Binder mutations against a YqcC-like domain-containing protein

The target is a YqcC-like domain-containing protein from Gammaproteobacteria.

Target sequence: MLSNQTQQLLDVLAEQLQAVQLWSSVEPSHEALSSQAPFACDSMPFEMWLQFIFIPKMKQLIEKRLPLPTSMAITPMAEQVWSDMPRYQNVIRVIQQLDDLLNVPR

Starting minibinder sequence: NNYGNKTLKEYVRLFMKIFIAVVEGDDPALAERLKAILARLDATPPEDEEKIMALKEEVVLEVMQ

The predicted pose of the binder on its target:
Amino acid sequence: MLSNQTQQLLDVLAEQLQAVQLWSSVEPSHEALSSQAPFACDSMPFEMWLQFIFIPKMKQLIEKRLPLPTSMAITPMAEQVWSDMPRYQNVIRVIQQLDDLLNVPR
Amino acid sequence: NNYGNKTLKEYVRLFMKIFIAVVEGDDPALAERLKAILARLDATPPEDEEKIMALKEEVVLEVMQ
Repeated sequence: MLSNQTQQLLDVLAEQLQAVQLWSSVEPSHEALSSQAPFACDSMPFEMWLQFIFIPKMKQLIEKRLPLPTSMAITPMAEQVWSDMPRYQNVIRVIQQLDDLLNVPR
Repeated sequence: NNYGNKTLKEYVRLFMKIFIAVVEGDDPALAERLKAILARLDATPPEDEEKIMALKEEVVLEVMQ
């Protein structure tokens, strides 16, 4: 089932983020989300968005039996953030699997 | 797909579309408000980076209430 497969990939994503030390114990503040990062950079670290917004919201949709997104394109952002960094390739791979799963026509 | 060549506008646009996608099923009214912000981003020149970052902040604030 799509929801079971999605839940499994979300758990794997959380595990991979933890394995490469991108999982934070500190929740971002409103100010951190608005940071004045240098030009051409996302003001919120992508891994923090994944941990504190994306994963929890997706799990909430699954728990509430609400529709899952059908136009996901997270992979391009992950590739931009972790380009040429072999350490993070497993994280990108899981994100690609999640995009592929959610974008299957339904 | 040249991720190293993305402008700030393109990067922020991808971020906004992801936010919209994850909230659309749960909170359609919020999704519509975020789509309105995305439309303002699309109308913003890529060189106007202060405006682009302000629009991104609007999306984050709407989601993080």

All structures, and every verdict on how a mutation affects binding, are computed rather than measured.

The first design puts tyrosine in place of the binder's Asp26 and leucine in place of its Lys56, and it ranks lower than the start. Originally Asp26, on helix 1, forms salt bridges with target Lys57 and Lys64, while Lys56, on helix 3, hydrogen bonds to target Ser43. The variant cannot be placed reliably on the target, so its contacts are unknown. Losing either charged side chain could be responsible.

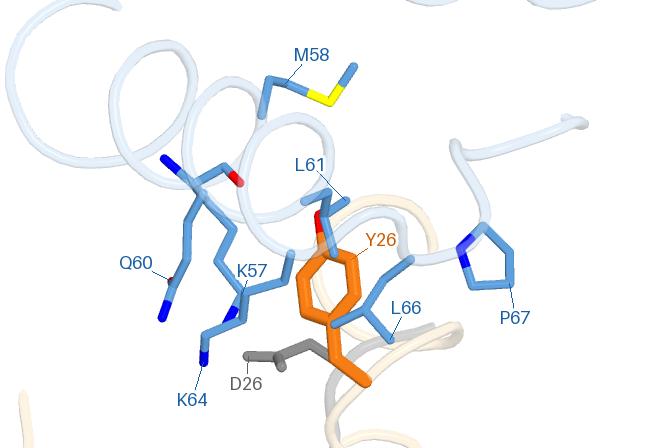
Tyrosine in place of Asp26, overlaid on the earlier pose near target Lys57 and Lys64, with the old side chain gray, the new one orange and target residues blue. Here and below, any dashes link polar atoms that lie close in one sampled model; a bond that most other predictions lack is treated as absent in the text.

With methionine in place of Val23, the design ranks about level with the start. Neither side chain keeps a steady hold on the target from this helix 1 position. The binder shifts and gives up some packing, including that of its Phe19 against target Ile53, at no evident net cost.

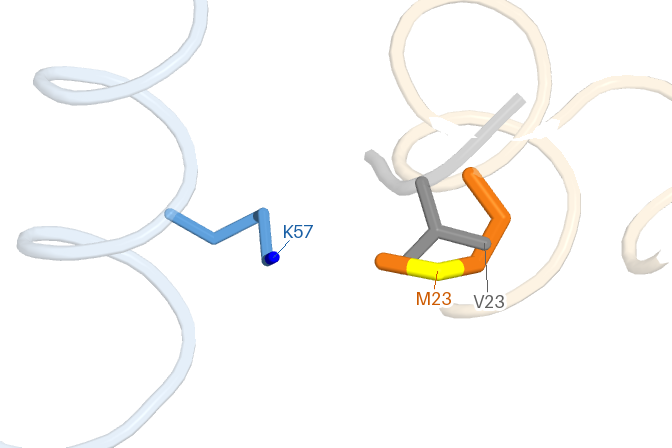
Methionine in place of Val23, shown with target Lys57.

Tyrosine in place of Glu57 leaves the modelled interaction essentially unchanged. The glutamate, on helix 3, rests against target Ser34, whereas the ring only grazes target Leu33 and Ser43 and appears to find little to bury itself against. The start remains the running best.

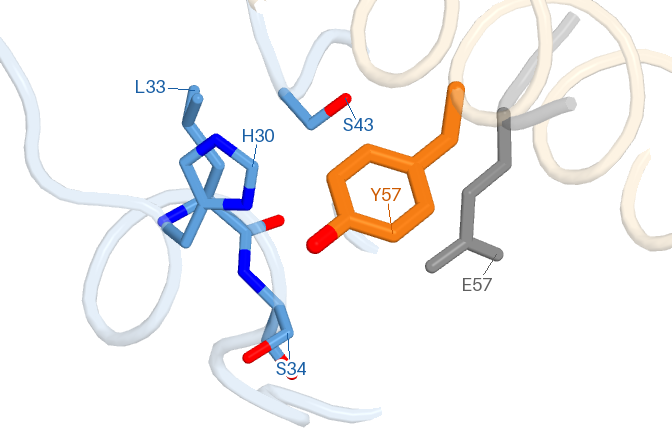
Tyrosine in place of Glu57, near target Leu33, Ser34 and Ser43.

Next come proline in place of Gly25 and arginine in place of Glu57, and the modelled interface improves greatly. On helix 1, proline packs against target Leu61, which glycine only brushed. Arginine keeps the contact with target Ser34 and extends to Gln36 in the adjoining loop. Binder Met53 and Leu61 also pick up target Ala40 and Ser34, respectively. Added packing on both helices is a plausible explanation, though neither mutation can be credited alone. Both are carried forward in the new running best.

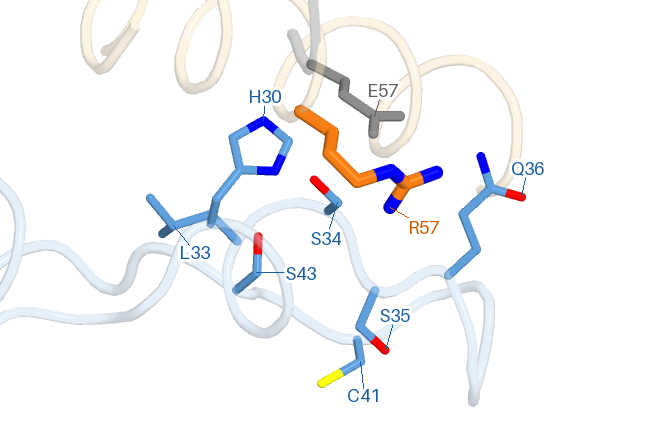
Arginine in place of Glu57, beside target Ser34 and Gln36.

A design with tryptophan in place of Tyr11 ranks much the same as the running best. The tyrosine, on helix 1, already covers target Met77 and Val81. The larger ring keeps these and adds target Gln80, but the extra surface brings no clear benefit, and tyrosine stays.

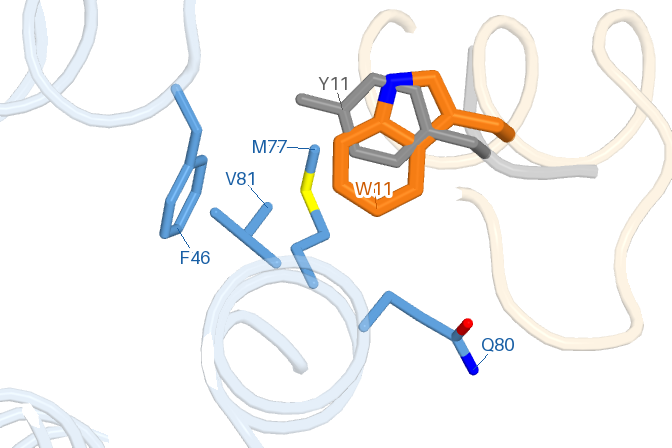
Tryptophan in place of Tyr11, with target Met77, Gln80 and Val81.

Threonine in place of Phe19 is predicted to stabilize the complex substantially. The phenylalanine, on helix 1, lay against target Trp49 and Ile53, while threonine hydrogen bonds to Trp49. Elsewhere, binder Ile18 gains target Ala73 and binder Met64 gains target Phe52. The smaller side chain may let the surfaces settle together while offering the indole a polar partner. This mutation is made alone, so the gain is its own, and the design becomes the running best.

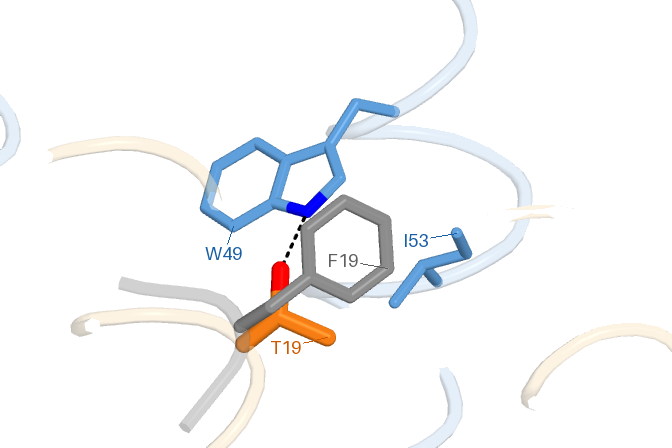
Threonine in place of Phe19, next to target Trp49 and Ile53.

With tryptophan in place of Lys56, the modelled interaction gets weaker. In the running best, this lysine forms a salt bridge with target Asp42 and a hydrogen bond to the backbone of target Met44. Tryptophan trades these for packing against target Trp49, and binder Arg57 loses target Gln36. A loop presenting a carboxylate and a backbone carbonyl seems better served by an amino group than by an aromatic ring.

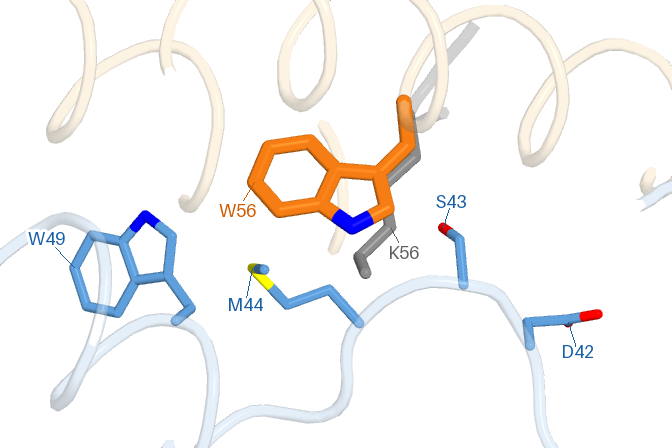
Tryptophan in place of Lys56, among target Asp42, Met44 and Trp49.

Isoleucine in place of Glu50 together with valine in place of Lys56 makes the design less likely to bind, by the model. Isoleucine reaches target Pro38 from a helix 3 position that had no steady partner. The short, nonpolar valine, however, loses the lysine's bonds to target Asp42 and Met44, and binder Met64 comes away from target Leu33 and Met44. The missing lysine is the likelier cause, although the pair does not isolate it.

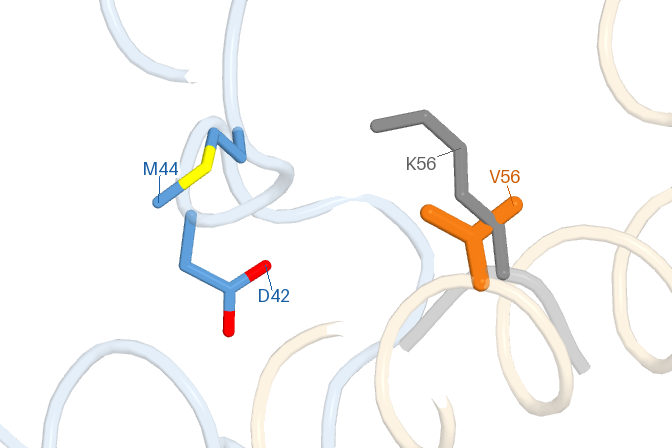
Valine in place of Lys56, shown with target Asp42 and Met44.

The following design has isoleucine in place of Tyr11 and tryptophan in place of Ala21, and its ranking hardly moves. Isoleucine keeps target Met77 and exchanges Val81 for Gln80. Where alanine only skimmed target Pro69, tryptophan lies against Met72 in the same loop. Meanwhile binder Phe15 loses target Met77 and binder Ile18 loses target Ala73, so gains and losses may cancel. Neither mutation is kept.

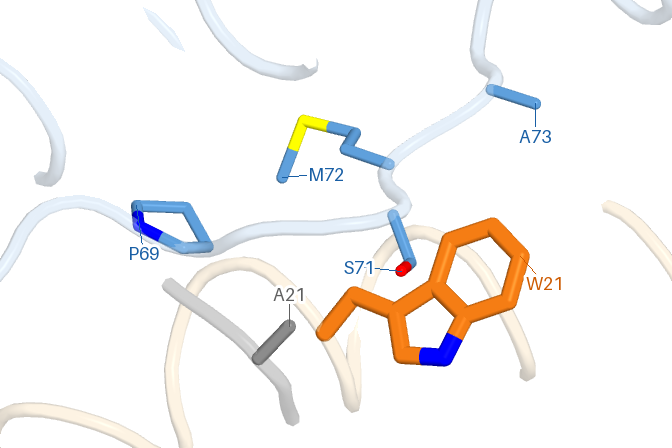
Tryptophan in place of Ala21, near target Pro69 and Met72.

With tyrosine in place of Asn1 and methionine in place of Val60, the modelled interface deteriorates sharply. The binder's first residue has no lasting target contact in either form, which points suspicion at helix 3. There, valine fits against target Leu33 and Met44. Methionine leaves Leu33 and stretches to target Trp49 and Ile53, while binder Arg57 loses target Ser34 and Gln36. The longer side chain may be propping the helix away from the target.

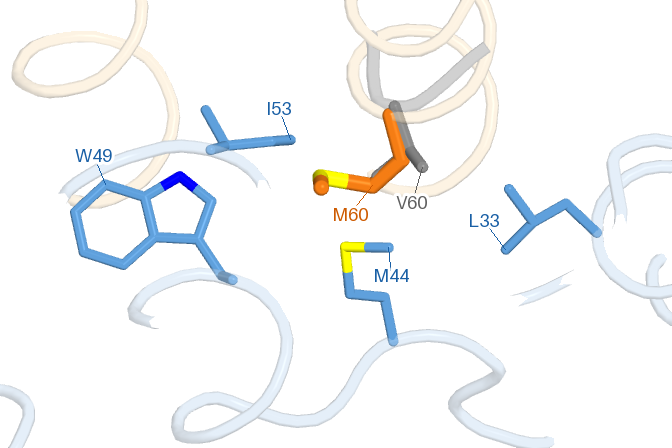
Methionine in place of Val60, among target Leu33, Met44, Trp49 and Ile53.

Tyrosine in place of Thr19, combined with tryptophan in place of Val60, ranks far lower than the running best. Both rings press against target Trp49 and Ile53, and the threonine's hydrogen bond is gone. Binder Lys56 also loses its bond to the target Met44 backbone, and binder Arg57 loses target Gln36. Crowding around Trp49 would fit the earlier results at both positions, but each mutation's share is unknown.

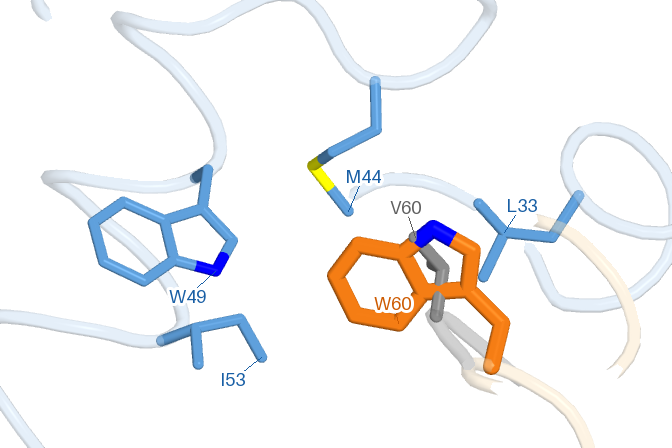
Tryptophan in place of Val60, with target Met44, Trp49 and Ile53.

Putting tryptophan in place of Pro25 and leucine in place of Asp26 leaves predicted binding about where it was. Tryptophan sits on target Leu66 and Pro67 instead of Leu61. Leucine gives up the aspartate's hydrogen bond to target Gln60 and salt bridge to target Lys64, but packs against both residues and against target Lys57 and Leu61. Nonpolar contact can apparently stand in for the charge, at least in this pairing. The running best is unchanged.

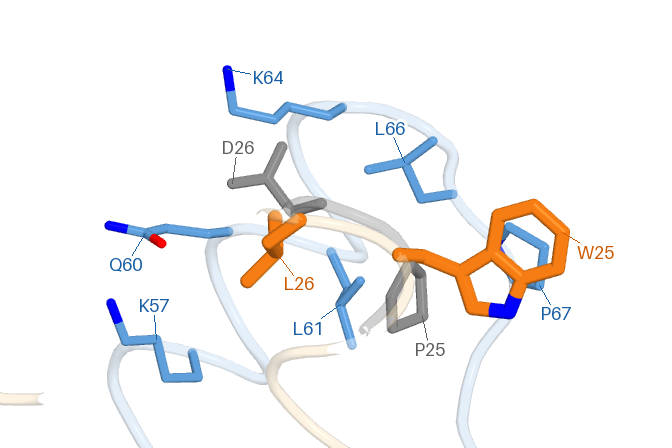
Tryptophan in place of Pro25 and leucine in place of Asp26, near target Gln60, Leu61, Lys64, Leu66 and Pro67.

Isoleucine in place of Pro25 plus glutamine in place of Lys56 is predicted to destabilize the complex severely. Isoleucine touches target Leu61 as proline did. The neutral glutamine rests on target Met44 without the lysine's salt bridge or backbone bond. Binder Met53 loses target Asp42, and binder Arg57 trades target Ser34 for a bond to the Leu33 backbone. Losing lysine probably contributes, but the drop exceeds that of the earlier replacements there, so losing proline may matter too.

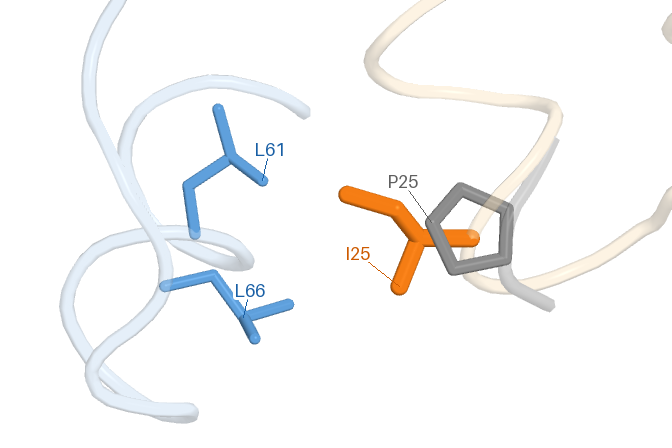
Isoleucine in place of Pro25, with the old binder overlaid on the new pose beside target Leu61 and Leu66.

Isoleucine in place of the binder's Leu61 makes no appreciable difference to the ranking. Leucine spans target His30, Leu33 and Ser34, while its isomer keeps only Ser34. That broader coverage from helix 3 therefore seems dispensable, though leucine is retained.

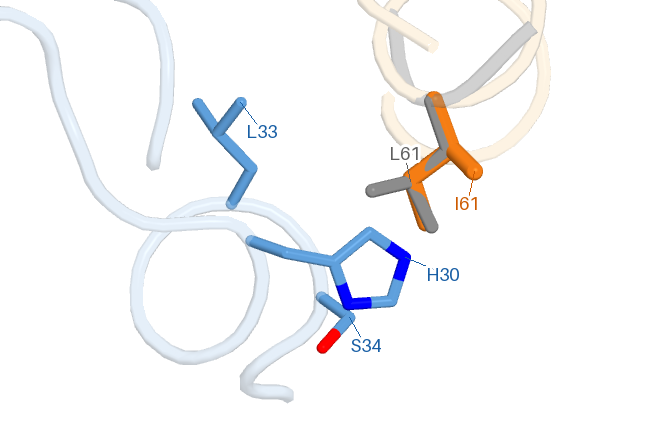
Isoleucine in place of binder Leu61, alongside target His30, Leu33 and Ser34.

When the only mutation is asparagine in place of Lys56, the design ranks lower. Asparagine is polar but short and uncharged, and it finds no steady partner where lysine bonded to target Asp42 and Met44. Polarity alone appears insufficient here without the lysine's reach and positive charge.

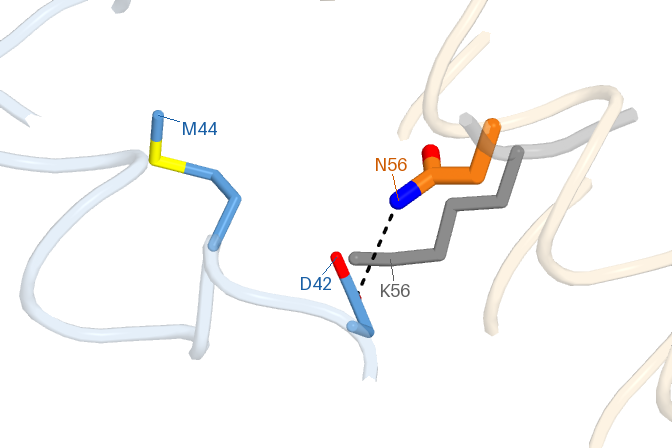
Asparagine in place of Lys56, shown with target Asp42 and Met44.

Phenylalanine in place of Lys56 weakens the modelled interaction. The ring packs against target Met44 and Trp49, and new contacts appear elsewhere, including binder Phe15 with target Phe46. Yet the polar links to the target loop disappear, and binder Arg57 loses target Ser34. As with tryptophan, extra hydrophobic contact does not seem to repay the lost salt bridge and hydrogen bond.

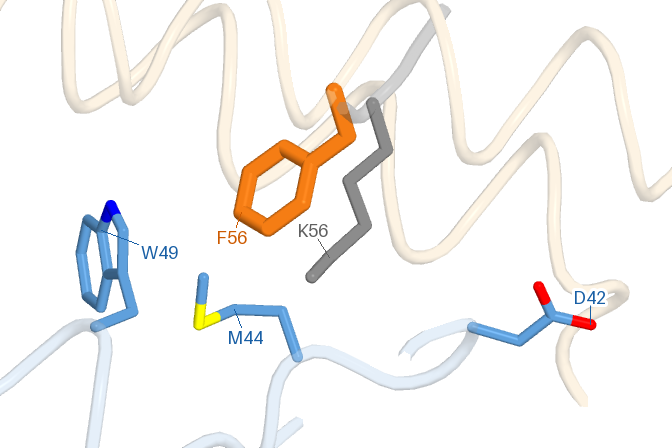
Phenylalanine in place of Lys56, among target Asp42, Met44 and Trp49.

A design carrying valine in place of Ile18 and lysine in place of Arg57 is about as likely to bind as the running best, by the model. Valine holds on to target Trp49 and swaps Ala73 and Ile74 for Met77. The new lysine keeps target Ser34 and replaces packing on Gln36 with a hydrogen bond to the Ser35 backbone. Each mutation preserves the side chain's character, which may explain the tolerance. Neither is carried forward.

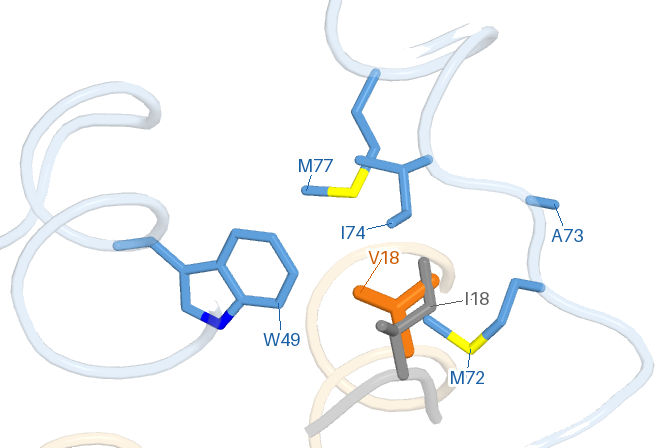
Valine in place of Ile18, near target Trp49, Ala73, Ile74 and Met77.

With methionine in place of Tyr11, the modelled interface holds steady. Methionine lies on target Met77 and Gln80, where tyrosine covered Met77 and Val81, so the position seems to accept varied hydrophobic shapes. Binder Ile18 loses target Ala73 here, as it does in several lower-ranked designs, suggesting that this loss alone does not explain their decline.

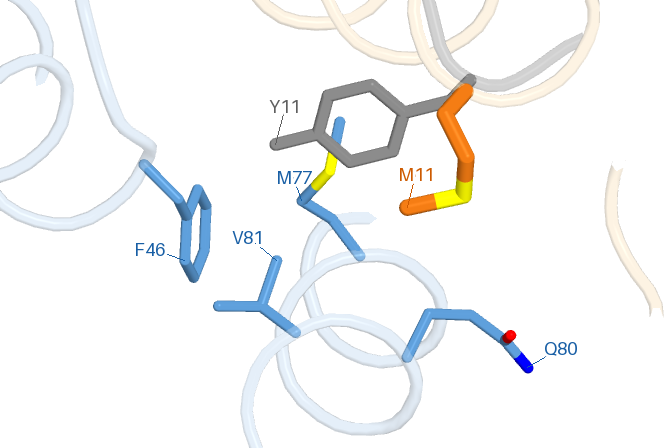
Methionine in place of Tyr11, with target Met77, Gln80 and Val81.

Alanine in place of Val23 along with lysine in place of Asp26 gives a design that ranks much lower. Valine had only glancing contact with target Lys57, whereas aspartate bonded to target Gln60 and Lys64. No dependable binding arrangement emerges for the variant, so there are no new contacts to explain the result. Repulsion between the added lysine and the target's lysines is a reasonable guess, without excluding a role for alanine.

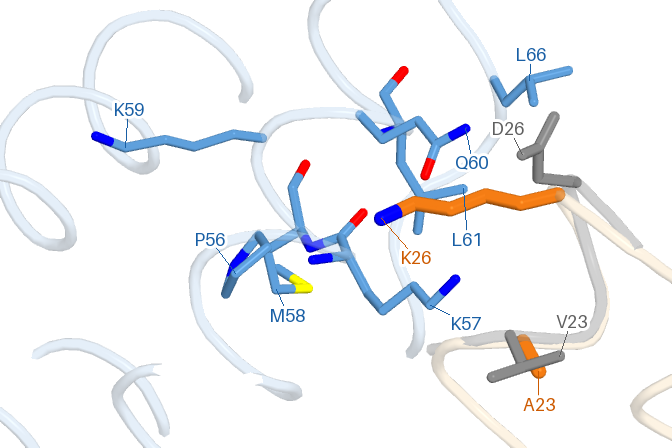
Alanine in place of Val23 and lysine in place of Asp26, overlaid on the earlier pose near target Lys57, Gln60 and Leu61.

The best design overall has threonine in place of Phe19, proline in place of Gly25 and arginine in place of Glu57. It ranks far higher than the start, and its interface is predicted with confidence.

Final sequence: NNYGNKTLKEYVRLFMKITIAVVEPDDPALAERLKAILARLDATPPEDEEKIMALKREVVLEVMQ

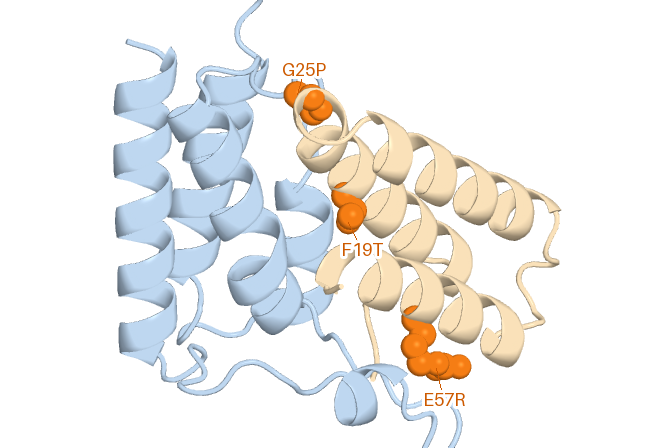
The final complex, with the target pale blue, the binder pale orange and side chains that differ from the start as orange spheres.

On binder helix 1, the predictions favor a hydrophobic face with a small polar residue set into it. Tyr11, Leu14, Phe15 and Ile18 cover the target surface around Met77 and Trp49, and Val22 meets target Phe54, Lys57 and Met58. Position 11 tolerates several sizeable hydrophobic side chains, while position 19 does much better with a threonine bonding to target Trp49 than with phenylalanine. Farther along, binder Pro25 and Asp26 suit target Leu61 and Lys64, although a tryptophan and leucine pair does about as well. Lysine or tyrosine at 26 looks risky, with the caveat that each appears only beside another mutation.

On binder helix 3, the predictions favor lysine at 56, reaching target Asp42 and the Met44 backbone, and every design that replaces it ranks lower. Position 57 is well served by a long, positive side chain near target Ser34 and the adjoining loop. A compact valine at 60, supported by binder Leu61, Val63 and Met64, covers the patch around target Leu33, Met44 and Ile53. The main things to avoid, by the model, are bulk at binder positions 19 and 60, where it probably crowds target Trp49, and trading the polar bonds of Lys56 for more hydrophobic packing.